# Side-chain replacements in a nanobody against a Frankiaceae TetR protein

The target is the regulatory protein TetR from Frankiaceae, possibly one domain of it: MAMTTLDAATHRAGAGREKVVAAALDLFAERGVSATSLQMIADRLGVTKAAVYYHFKAKRDIVLAVVRPALAELGSVVEDAERERSQAVRTEQLLVGLVDLLIRNRRLYAILEGDLAVAQILATDPLLAPLGERLVDALVGPDPDPGQIVAANLFLAGLKSVGAGGAADIPDAELRGYILDCAHRLLRRRRQPTGRSGPS

The starting binder is a nanobody (VHH): EVQLVESGGGLVQPGGSLRLSCAASGFTISDFSMSWVRQAPGKGLEWIGRINRKGYTKYNPSLQSLVTISRDNSKNTLYLQMNSLRAEDTATYYCARSGGWFAGQMGYWGQGTTVTVSS

The predicted pose of the binder on its target:
């Protein structure tokens, strides 16, 4: 009896929480994160503000709930890359993983990327903020030269721009290919001859 | 809340040495790239150097013989050691944490601590 009642309340609470997140994302798409309030979300759902507050204490918590699945995927991509011994393999795995993540989450990126409130929330979250630093380290290694740093920053900034709608009319499969081709050209270093043996 | 508080500035004689501190709160200092930057009166910002997550340092080539960046992870504190100070080293000194990938290139800065090099 008590277990069944608790299970039902837990299930209903999860469903209500998901409705709040979905309504919030729609409002974020319509008005931006800064202009969206808990009252507006409640009004959209036809419930009281107290009902929204039951699930989320602040807008920050709703933003985190919206982005957390995509950031969990990012965490897995970074962890897998960090296991690789070869920097070239780590870089390639990250490129593919990041592009696939962008494609899988294209709508979310289009709604949230470039929003200053979202950027601030992610940059100050104690669990999520270090992930960005780990990502860069995995991409270029622990002590990169300045050219590697510049290339990584150009790639990551460009990826954000494409995700924010800079290429909105390109189908996913084509976009994936274009991004990877550009990334390989940007992040590949030409090796100078260093005395390697070779025919001559 | 991400906060950075610099300290250790003040008046120092030419040729002297000084160690500045930057106490960090709201994040773990070793999870981020940390930098020192200075601004002389009426001048633009001048990058001094940085220490990355793995402990590797890089310095402005014009300053590299005069400065050392270090950190104490147990105190969550970044340090700038400056030697052979001259009048042109008079500036406000800031520590900065990278904004990381999520916040673009604009980082988080402290209020600064002022160093005056004068006889």
């Amino acid at each position: 009896m008590a277990m069944t009642t608790l299970d039902a309340a837990t299930h209903r609470a999860g469903a209500g929480r998901e409705k709040v997140v979905a309504a919030a994302l729609d409002l974020f798409a319509e008005r931006g994160v800064s202009a969206t309030s808990l009252q507006m979300i409640a009004d959209r759902l036809g419930v009281t503000k107290a009902a929204v507050y039951y699930h989320f204490k602040a807008k920050r918590d709703i933003v985190l709930a919206v982005v957390r699945p995509a950031l969990a995927e990012l965490g897995s991509v970074v962890e897998d890359a960090e296991r690789e011994r070869s920097q070239a393999v780590r870089t390639e795995q990250l490129l593919v993983g990041l592009v696939d993540l962008l494609i899988r989450n294209r709508r979310l990126y289009a709604i949230l990327e470039g929003d200053l409130a979202v950027a601030q929330i992610l940059a100050t979250d104690p669990l999520l903020a270090p992930l960005g630093e780990r990502l860069v380290d995995a991409l270029v290694g622990p002590d990169p030269d300045p050219g590697q740093i510049v290339a990584a920053n150009l790639f990551l900034a460009g990826l954000k721009s494409v995700g924010a709608g800079g290429a909105a009319d390109i189908p996913d499969a084509e976009l994936r290919g274009y991004i990877l081709d550009c990334a390989h050209r940007l992040l590949r270093r030409r090796r100078q001859p260093t005395g390697r043996s070779g025919p001559s | 809340e991400v906060q950075l508080v610099e300290s250790g500035g003040g008046l120092v004689q030419p040729g002297g040495s000084l160690r500045l501190s930057c106490a960090a709160s709201g994040f773990t200092i070793s999870d981020f790239s940390m930098s020192w930057v200075r601004q002389a009166p009426g001048k633009g910002l001048e990058w001094i150097g940085r220490i990355n997550r793995k402990g590797y340092t890089k310095y402005n080539p014009s300053l590299q013989s005069l400065v050392t960046i270090s950190r104490d992870n147990s105190k969550n504190t970044l340090y700038l050691q400056m030697n052979s100070l001259r009048a042109e080293d008079t500036a406000t000194y800031y520590c900065a944490r990278s904004g990381g990938w999520f916040a673009g290139q604009m980082g988080y800065w402290g209020q600064g601590t002022t160093v005056t090099v004068s006889s």

The site is largely helical. The binder's CDR3 meets a hydrophobic patch that includes target Leu74, Leu122 and Leu135, while CDR1 and CDR2 cover target Glu133, Asp137 and the loop from Pro142 to Pro144. Numbering is sequential along each chain and follows no antibody scheme. All structures and binding outcomes are computed, and none is measured.

## The CDR3 face and neighboring CDR2 contacts

Round 1 tests Tyr108Phe in CDR3, where the tyrosine rests against target Ala123 and Thr124. Placed in the starting design, it shifts predicted binding favorably and is kept. Phe108 retains both contacts and adds target Gln120. Binder Gly100 gains a backbone hydrogen bond to target Glu133, while binder Phe102 leaves target Leu71. A ring without the hydroxyl may sit more easily on this helix.

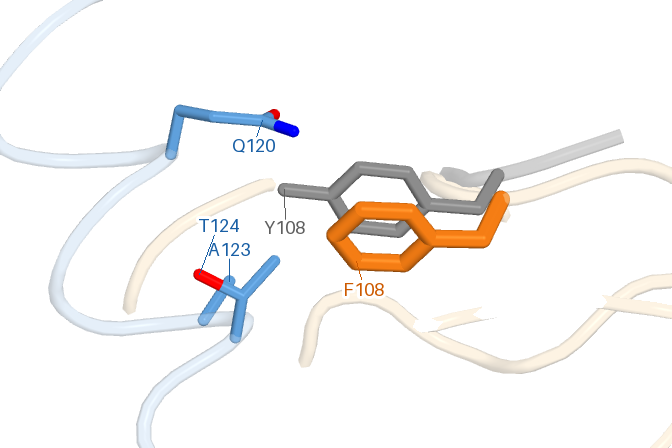
Tyr108Phe beside target Gln120, Ala123 and Thr124, with the old side chain gray, the new one orange and target residues blue. The close-ups each come from a single predicted structure, whose polar contacts are dashed; the text counts only contacts that most of the models share.

Round 2 tests Phe102Ile/Gln105Leu in CDR3. Phe102 contacts target Leu122, Ala123 and Ala129, and Gln105 grazes target Asn153. If the pair is introduced, the predicted verdict is essentially no change, so it is not kept. The pose shifts, with Ile102 moving to target Asn153 and Leu105 finding no steady partner. Binder Trp101 trades target Leu156 and Lys160 for Leu74 and Leu131, which may offset the lost phenyl ring.

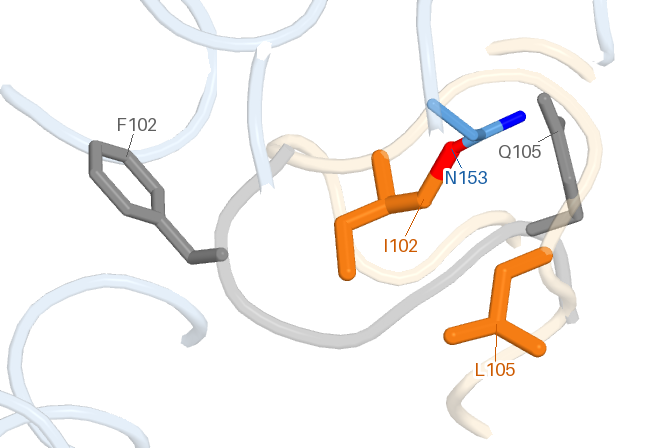
Phe102Ile/Gln105Leu near target Asn153, with the old binder laid onto the new pose.

Round 3 tests Tyr56His/Phe102Trp. Tyr56 in CDR2 lies against target Pro142 and Asp143, and Phe102 against target Leu122, Ala123 and Ala129. Carrying both replacements, the modelled complex appears more stable, and this becomes the best design so far. Trp102 adds target Leu71, Leu74 and Gly132 and hydrogen-bonds to the backbone of target Leu128. Binder His56 and Asn52 both bond to target Asp143, and binder Trp101 reaches target Leu74. Fuller hydrophobic packing and the new polar contacts could each contribute.

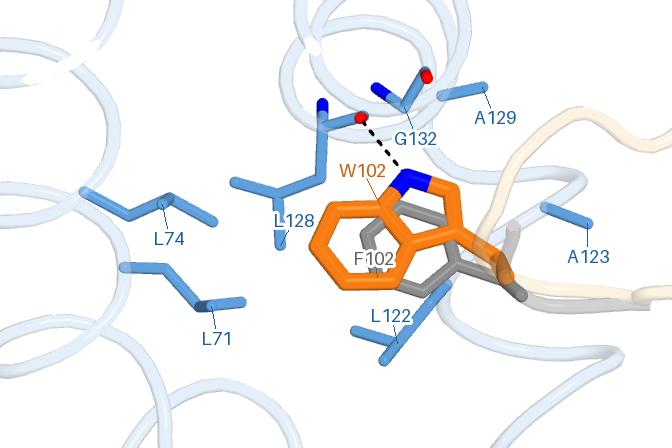
Phe102Trp among target Leu71, Leu74, Leu122, Ala123, Leu128, Ala129 and Gly132.

## Around target Asp137 and Asp143

Round 4 tests Arg53Lys in CDR2, where the arginine lies along target Glu133 and Arg134 and forms a salt bridge with target Asp137. The variant shows poorer predicted binding and is dropped. Lys53 keeps the salt bridge but loses target Arg134, and binder Lys54 comes off target Pro142. Charge alone seems insufficient, perhaps because arginine's broad guanidinium group also supplies packing.

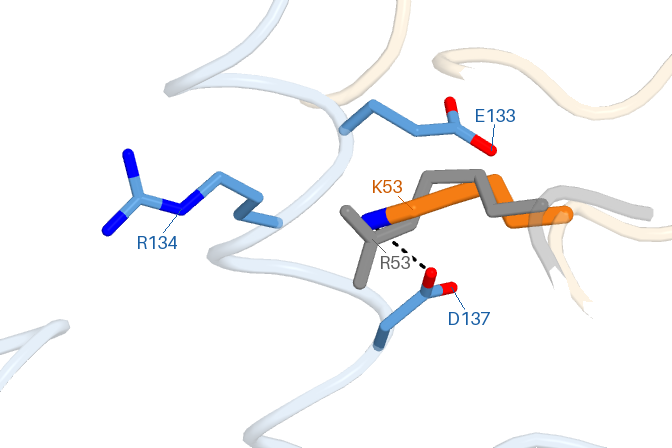
Arg53Lys with target Glu133, Arg134 and Asp137.

Round 5 tests Arg53Thr/Phe108Val, changing the same arginine and the ring that covers target Gln120, Ala123 and Thr124. Introducing the pair sharply lowers predicted affinity, and it is discarded. No reliable pose emerges, so new contacts cannot be assigned. The short side chains probably give up a salt bridge and packing at once, though their shares are unresolved.

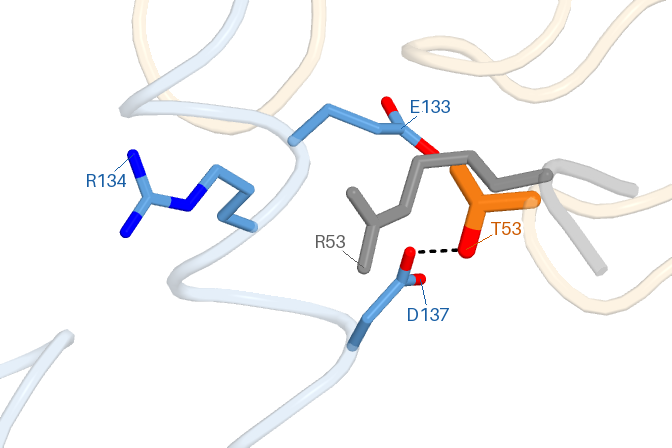
Arg53Thr with target Glu133, Arg134 and Asp137.

Round 6 tests Lys58Arg in CDR2, where the lysine only brushes target Asp143 and Pro144. The variant's modelled grip is looser than before, so Lys58 stays. Arg58 forms a salt bridge with target Asp143 and bonds to the backbone of target Pro144. However, binder Asn52 and His56 lose their bonds to that aspartate, and binder Trp101 leaves target Leu74. The new contacts appear to displace more useful ones.

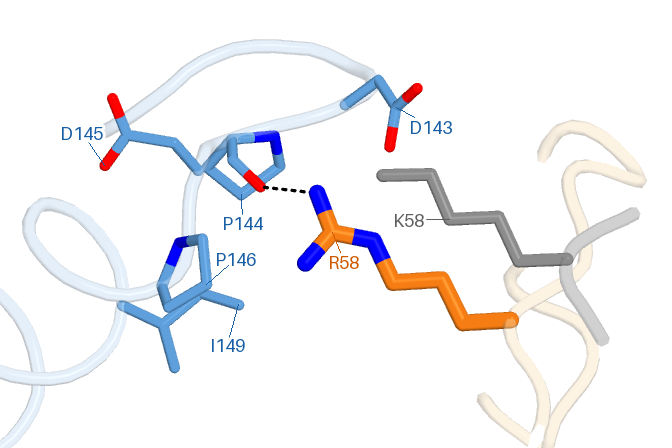
Lys58Arg beside target Asp143, Pro144, Asp145, Pro146 and Ile149.

## The hydrophobic patch and its polar border

Round 7 tests Trp101Tyr/Phe108Val in CDR3. Trp101 touches target Leu74, Tyr109, Leu135, Leu156 and Lys160, and Phe108 covers target Gln120, Ala123 and Thr124. Placed in the best design so far, the pair leaves predicted binding about where it was and is not adopted. Tyr101 keeps target Leu135, Leu156 and Lys160 and makes backbone hydrogen bonds with target Gly132 and Lys160, while Val108 loses steady contact. The new bonds may compensate, or the ring at 108 may be dispensable here.

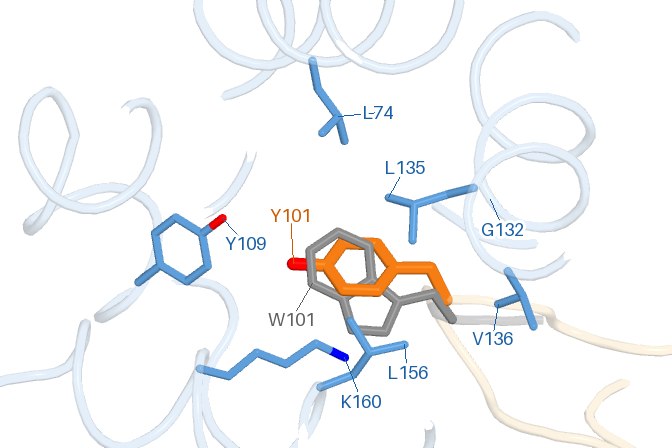
Trp101Tyr among target Leu74, Tyr109, Gly132, Leu135, Leu156 and Lys160.

Round 8 tests Ser33Tyr/Trp102His. Ser33 in CDR1 bonds through its backbone to target Glu133, and Trp102 fills the patch around target Leu74 and Leu122. With both introduced, the computed verdict is little or no change, and neither is retained. Tyr33 adds hydrogen bonds to target Asp137 and the backbone of target Pro142. His102 leaves the patch and skims target Val136, Asn153 and Lys160, while binder Trp101 moves onto target Leu122. The gains at 33 and 101 plausibly balance the lost indole.

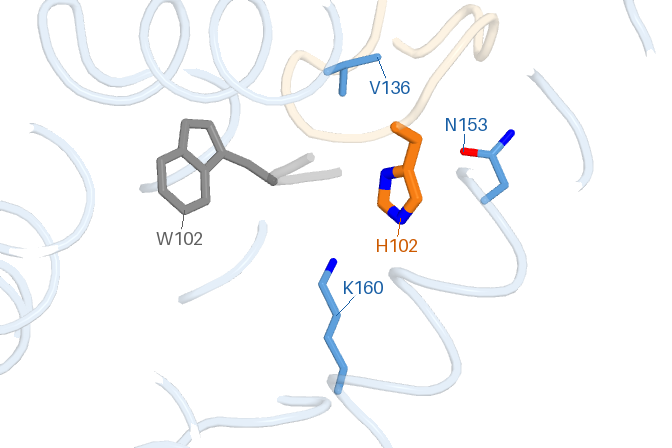
Trp102His near target Val136, Asn153 and Lys160, with the old binder laid onto the new pose.

Round 9 tests Asn52Val/His56Phe in CDR2. Both original residues hydrogen-bond to target Asp143, and Asn52 also bonds to the backbone of target Pro142. Carrying this pair, the predicted complex appears less stable, and the variant is set aside. Val52 scarcely reaches that proline, Phe56 rests on it, and binder Lys58 gains a salt bridge with target Asp143. These contacts apparently cannot replace the hydrogen bonds that the nonpolar side chains give up.

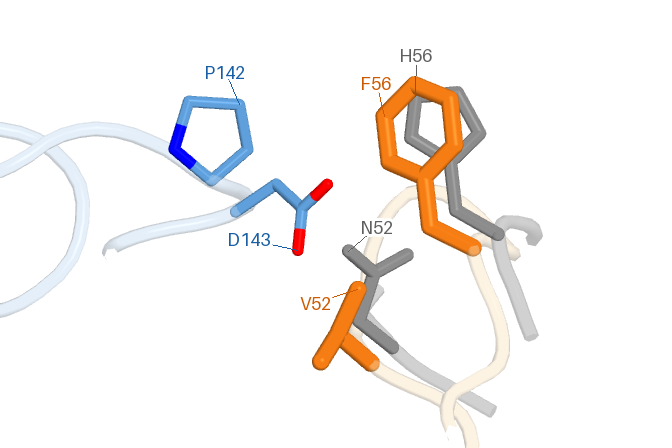
Asn52Val/His56Phe with target Pro142 and Asp143.

## The CDR3 loop and flanking CDR positions

Round 10 tests Ser98Arg/Phe108Leu in CDR3. Ser98 hydrogen-bonds to target Glu133, and Phe108 lies on target Gln120, Ala123 and Thr124. The variant shows poorer computed binding and is dropped. Arg98 hardly contacts the glutamate despite its opposite charge, Leu108 has no steady partner, and binder framework residue Val2 leaves target Thr124. The lost hydrogen bond, the lost packing or both may be responsible.

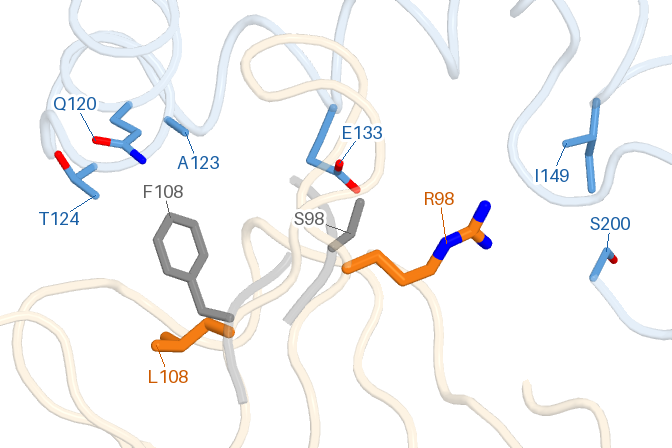
Ser98Arg/Phe108Leu with target residues including Gln120, Ala123, Thr124 and Glu133.

Round 11 tests Gly99Ile in CDR3, where the glycine lightly touches target Ala123. Introducing it lowers the expected affinity, so Gly99 remains. Ile99 makes no lasting target contact, and binder Trp101 loses target Leu74. A branched side chain may disturb a loop shape that glycine permits.

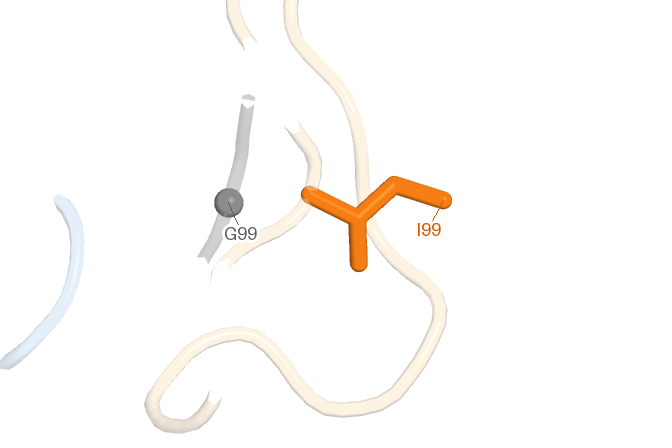
Gly99Ile, with no target residue close enough to be drawn.

Round 12 tests Lys54Gly/Trp102Ile. Lys54 in CDR2 leans on target Pro142, while Trp102 occupies the hydrophobic patch and bonds to the backbone of target Leu128. The variant's predicted grip is far looser than before, and it is discarded. Ile102 contacts target Leu74, Leu122, Leu131 and Gly132 but lacks the hydrogen bond. Gly54 has no steady contact, and binder Arg50, Asn52 and His56 all lose their polar links to target Asp143. Weakening both regions probably outweighs the new contacts made by binder Trp101 and Ala103.

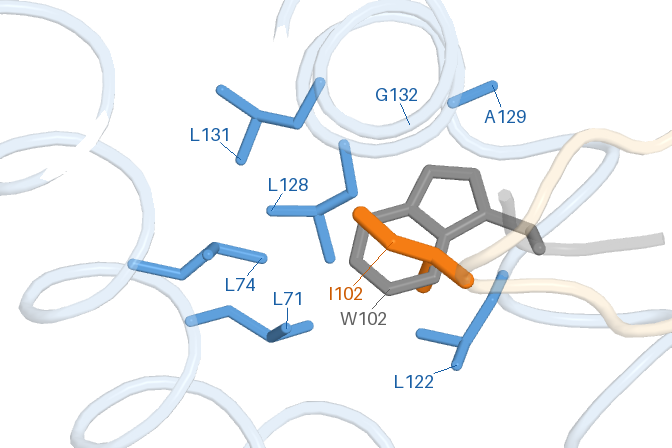
Trp102Ile among target Leu71, Leu74, Leu122, Leu128, Ala129, Leu131 and Gly132.

Round 13 tests Arg97Thr/Ser98Gly at the start of CDR3. Arg97 hydrogen-bonds to the backbone of target Ala123, and Ser98 to target Glu133. Placed in the best design so far, the pair shifts predicted binding very unfavorably and is not kept. The complex cannot be modelled with confidence. One or both original residues may anchor CDR3 against the target helices.

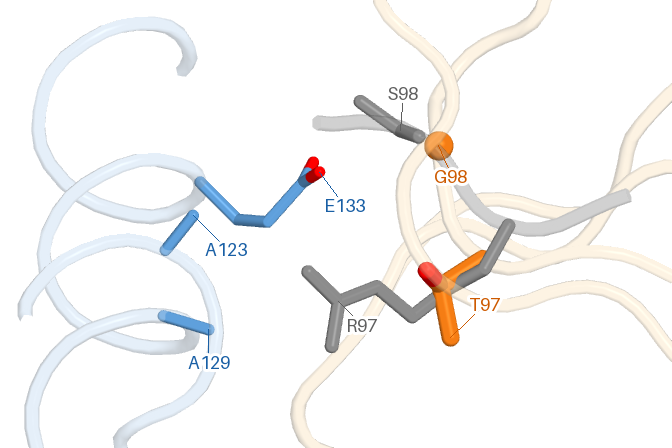
Arg97Thr/Ser98Gly with target Ala123, Ala129 and Glu133.

Round 14 tests Ser33Arg in CDR1, where the serine's backbone bonds to target Glu133. If it is introduced, the predicted verdict is improvement, and it is carried forward. Arg33 makes the same backbone bond and nothing new, so the contacts do not explain the gain. Longer-range attraction to this acidic surface is one possibility.

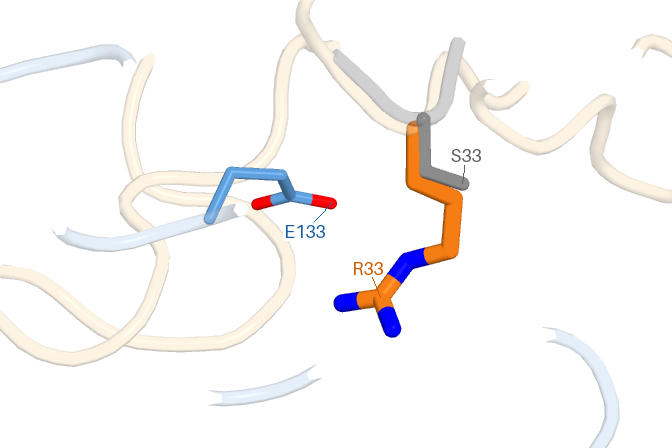
Ser33Arg beside target Glu133.

Round 15 tests Arg50His/Trp102Glu. Arg50 in CDR2 forms a salt bridge with target Asp143, and Trp102 sits among target Leu71, Leu74, Leu122 and Leu128. Carrying both replacements, the modelled complex appears more stable than the best design so far, and both are kept. The pose shifts, leaving His50 only grazing target Asp143, and Glu102 just reaching target Val136 and Asn153. Binder Trp101 gives up target Tyr109, Leu156 and its bond to Lys160, and instead lies against target Leu122 and bonds to its backbone. Binder Gly100 pairs backbone to backbone with target Glu133. The gain may come from this rearrangement, and neither replacement can be credited alone.

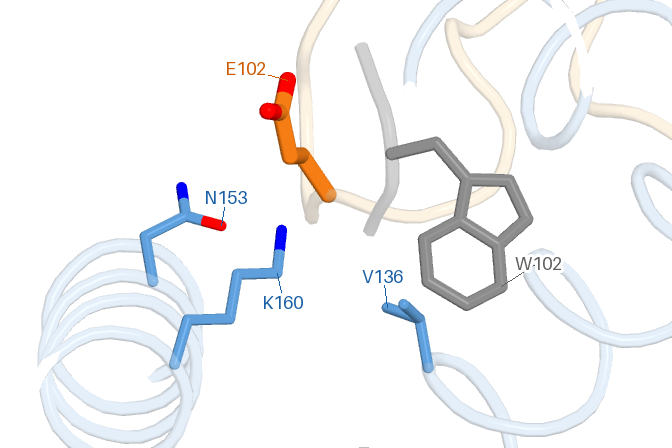
Trp102Glu near target Val136, Asn153 and Lys160, with the old binder laid onto the new pose.

## The whole interface

The best design overall carries Ser33Arg/Arg50His/Tyr56His/Phe102Glu/Tyr108Phe. It is predicted to bind far better than the start, and its interface is modelled with confidence.

Its sequence is: EVQLVESGGGLVQPGGSLRLSCAASGFTISDFRMSWVRQAPGKGLEWIGHINRKGHTKYNPSLQSLVTISRDNSKNTLYLQMNSLRAEDTATYYCARSGGWEAGQMGFWGQGTTVTVSS

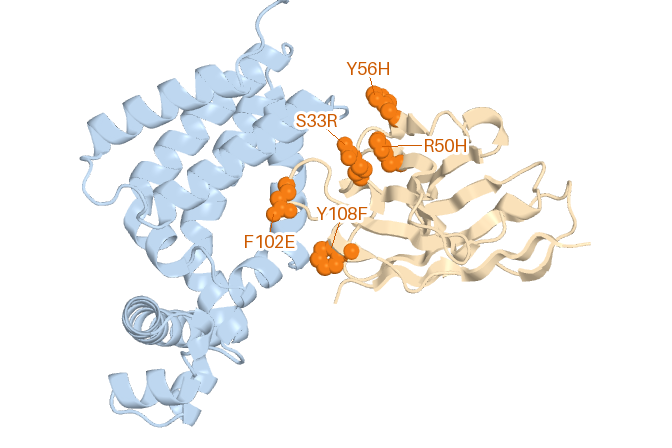
The whole final complex, with the target pale blue, the binder pale orange and side chains that differ from the start as orange spheres.

The predictions favor a large aromatic side chain from CDR3 on the patch around target Leu74 and Leu122. Tryptophan can supply it from binder position 102 or, in the shifted pose, from 101, which leaves 102 free to be polar. Along the helices, they favor binder arginines at 33 and 53, retention of the Arg97 and Ser98 pair, glycine at 99, and phenylalanine over tyrosine at 108. At target Pro142 and Asp143, they favor hydrogen-bonding partners such as binder Asn52 and His56.

The predictions argue against shortening binder Arg53, making 52 and 56 both nonpolar, placing isoleucine at 99, or using the combinations Lys54Gly/Trp102Ile and Ser98Arg/Phe108Leu. They also disfavor arginine at 58, where an added salt bridge comes with the loss of existing hydrogen bonds.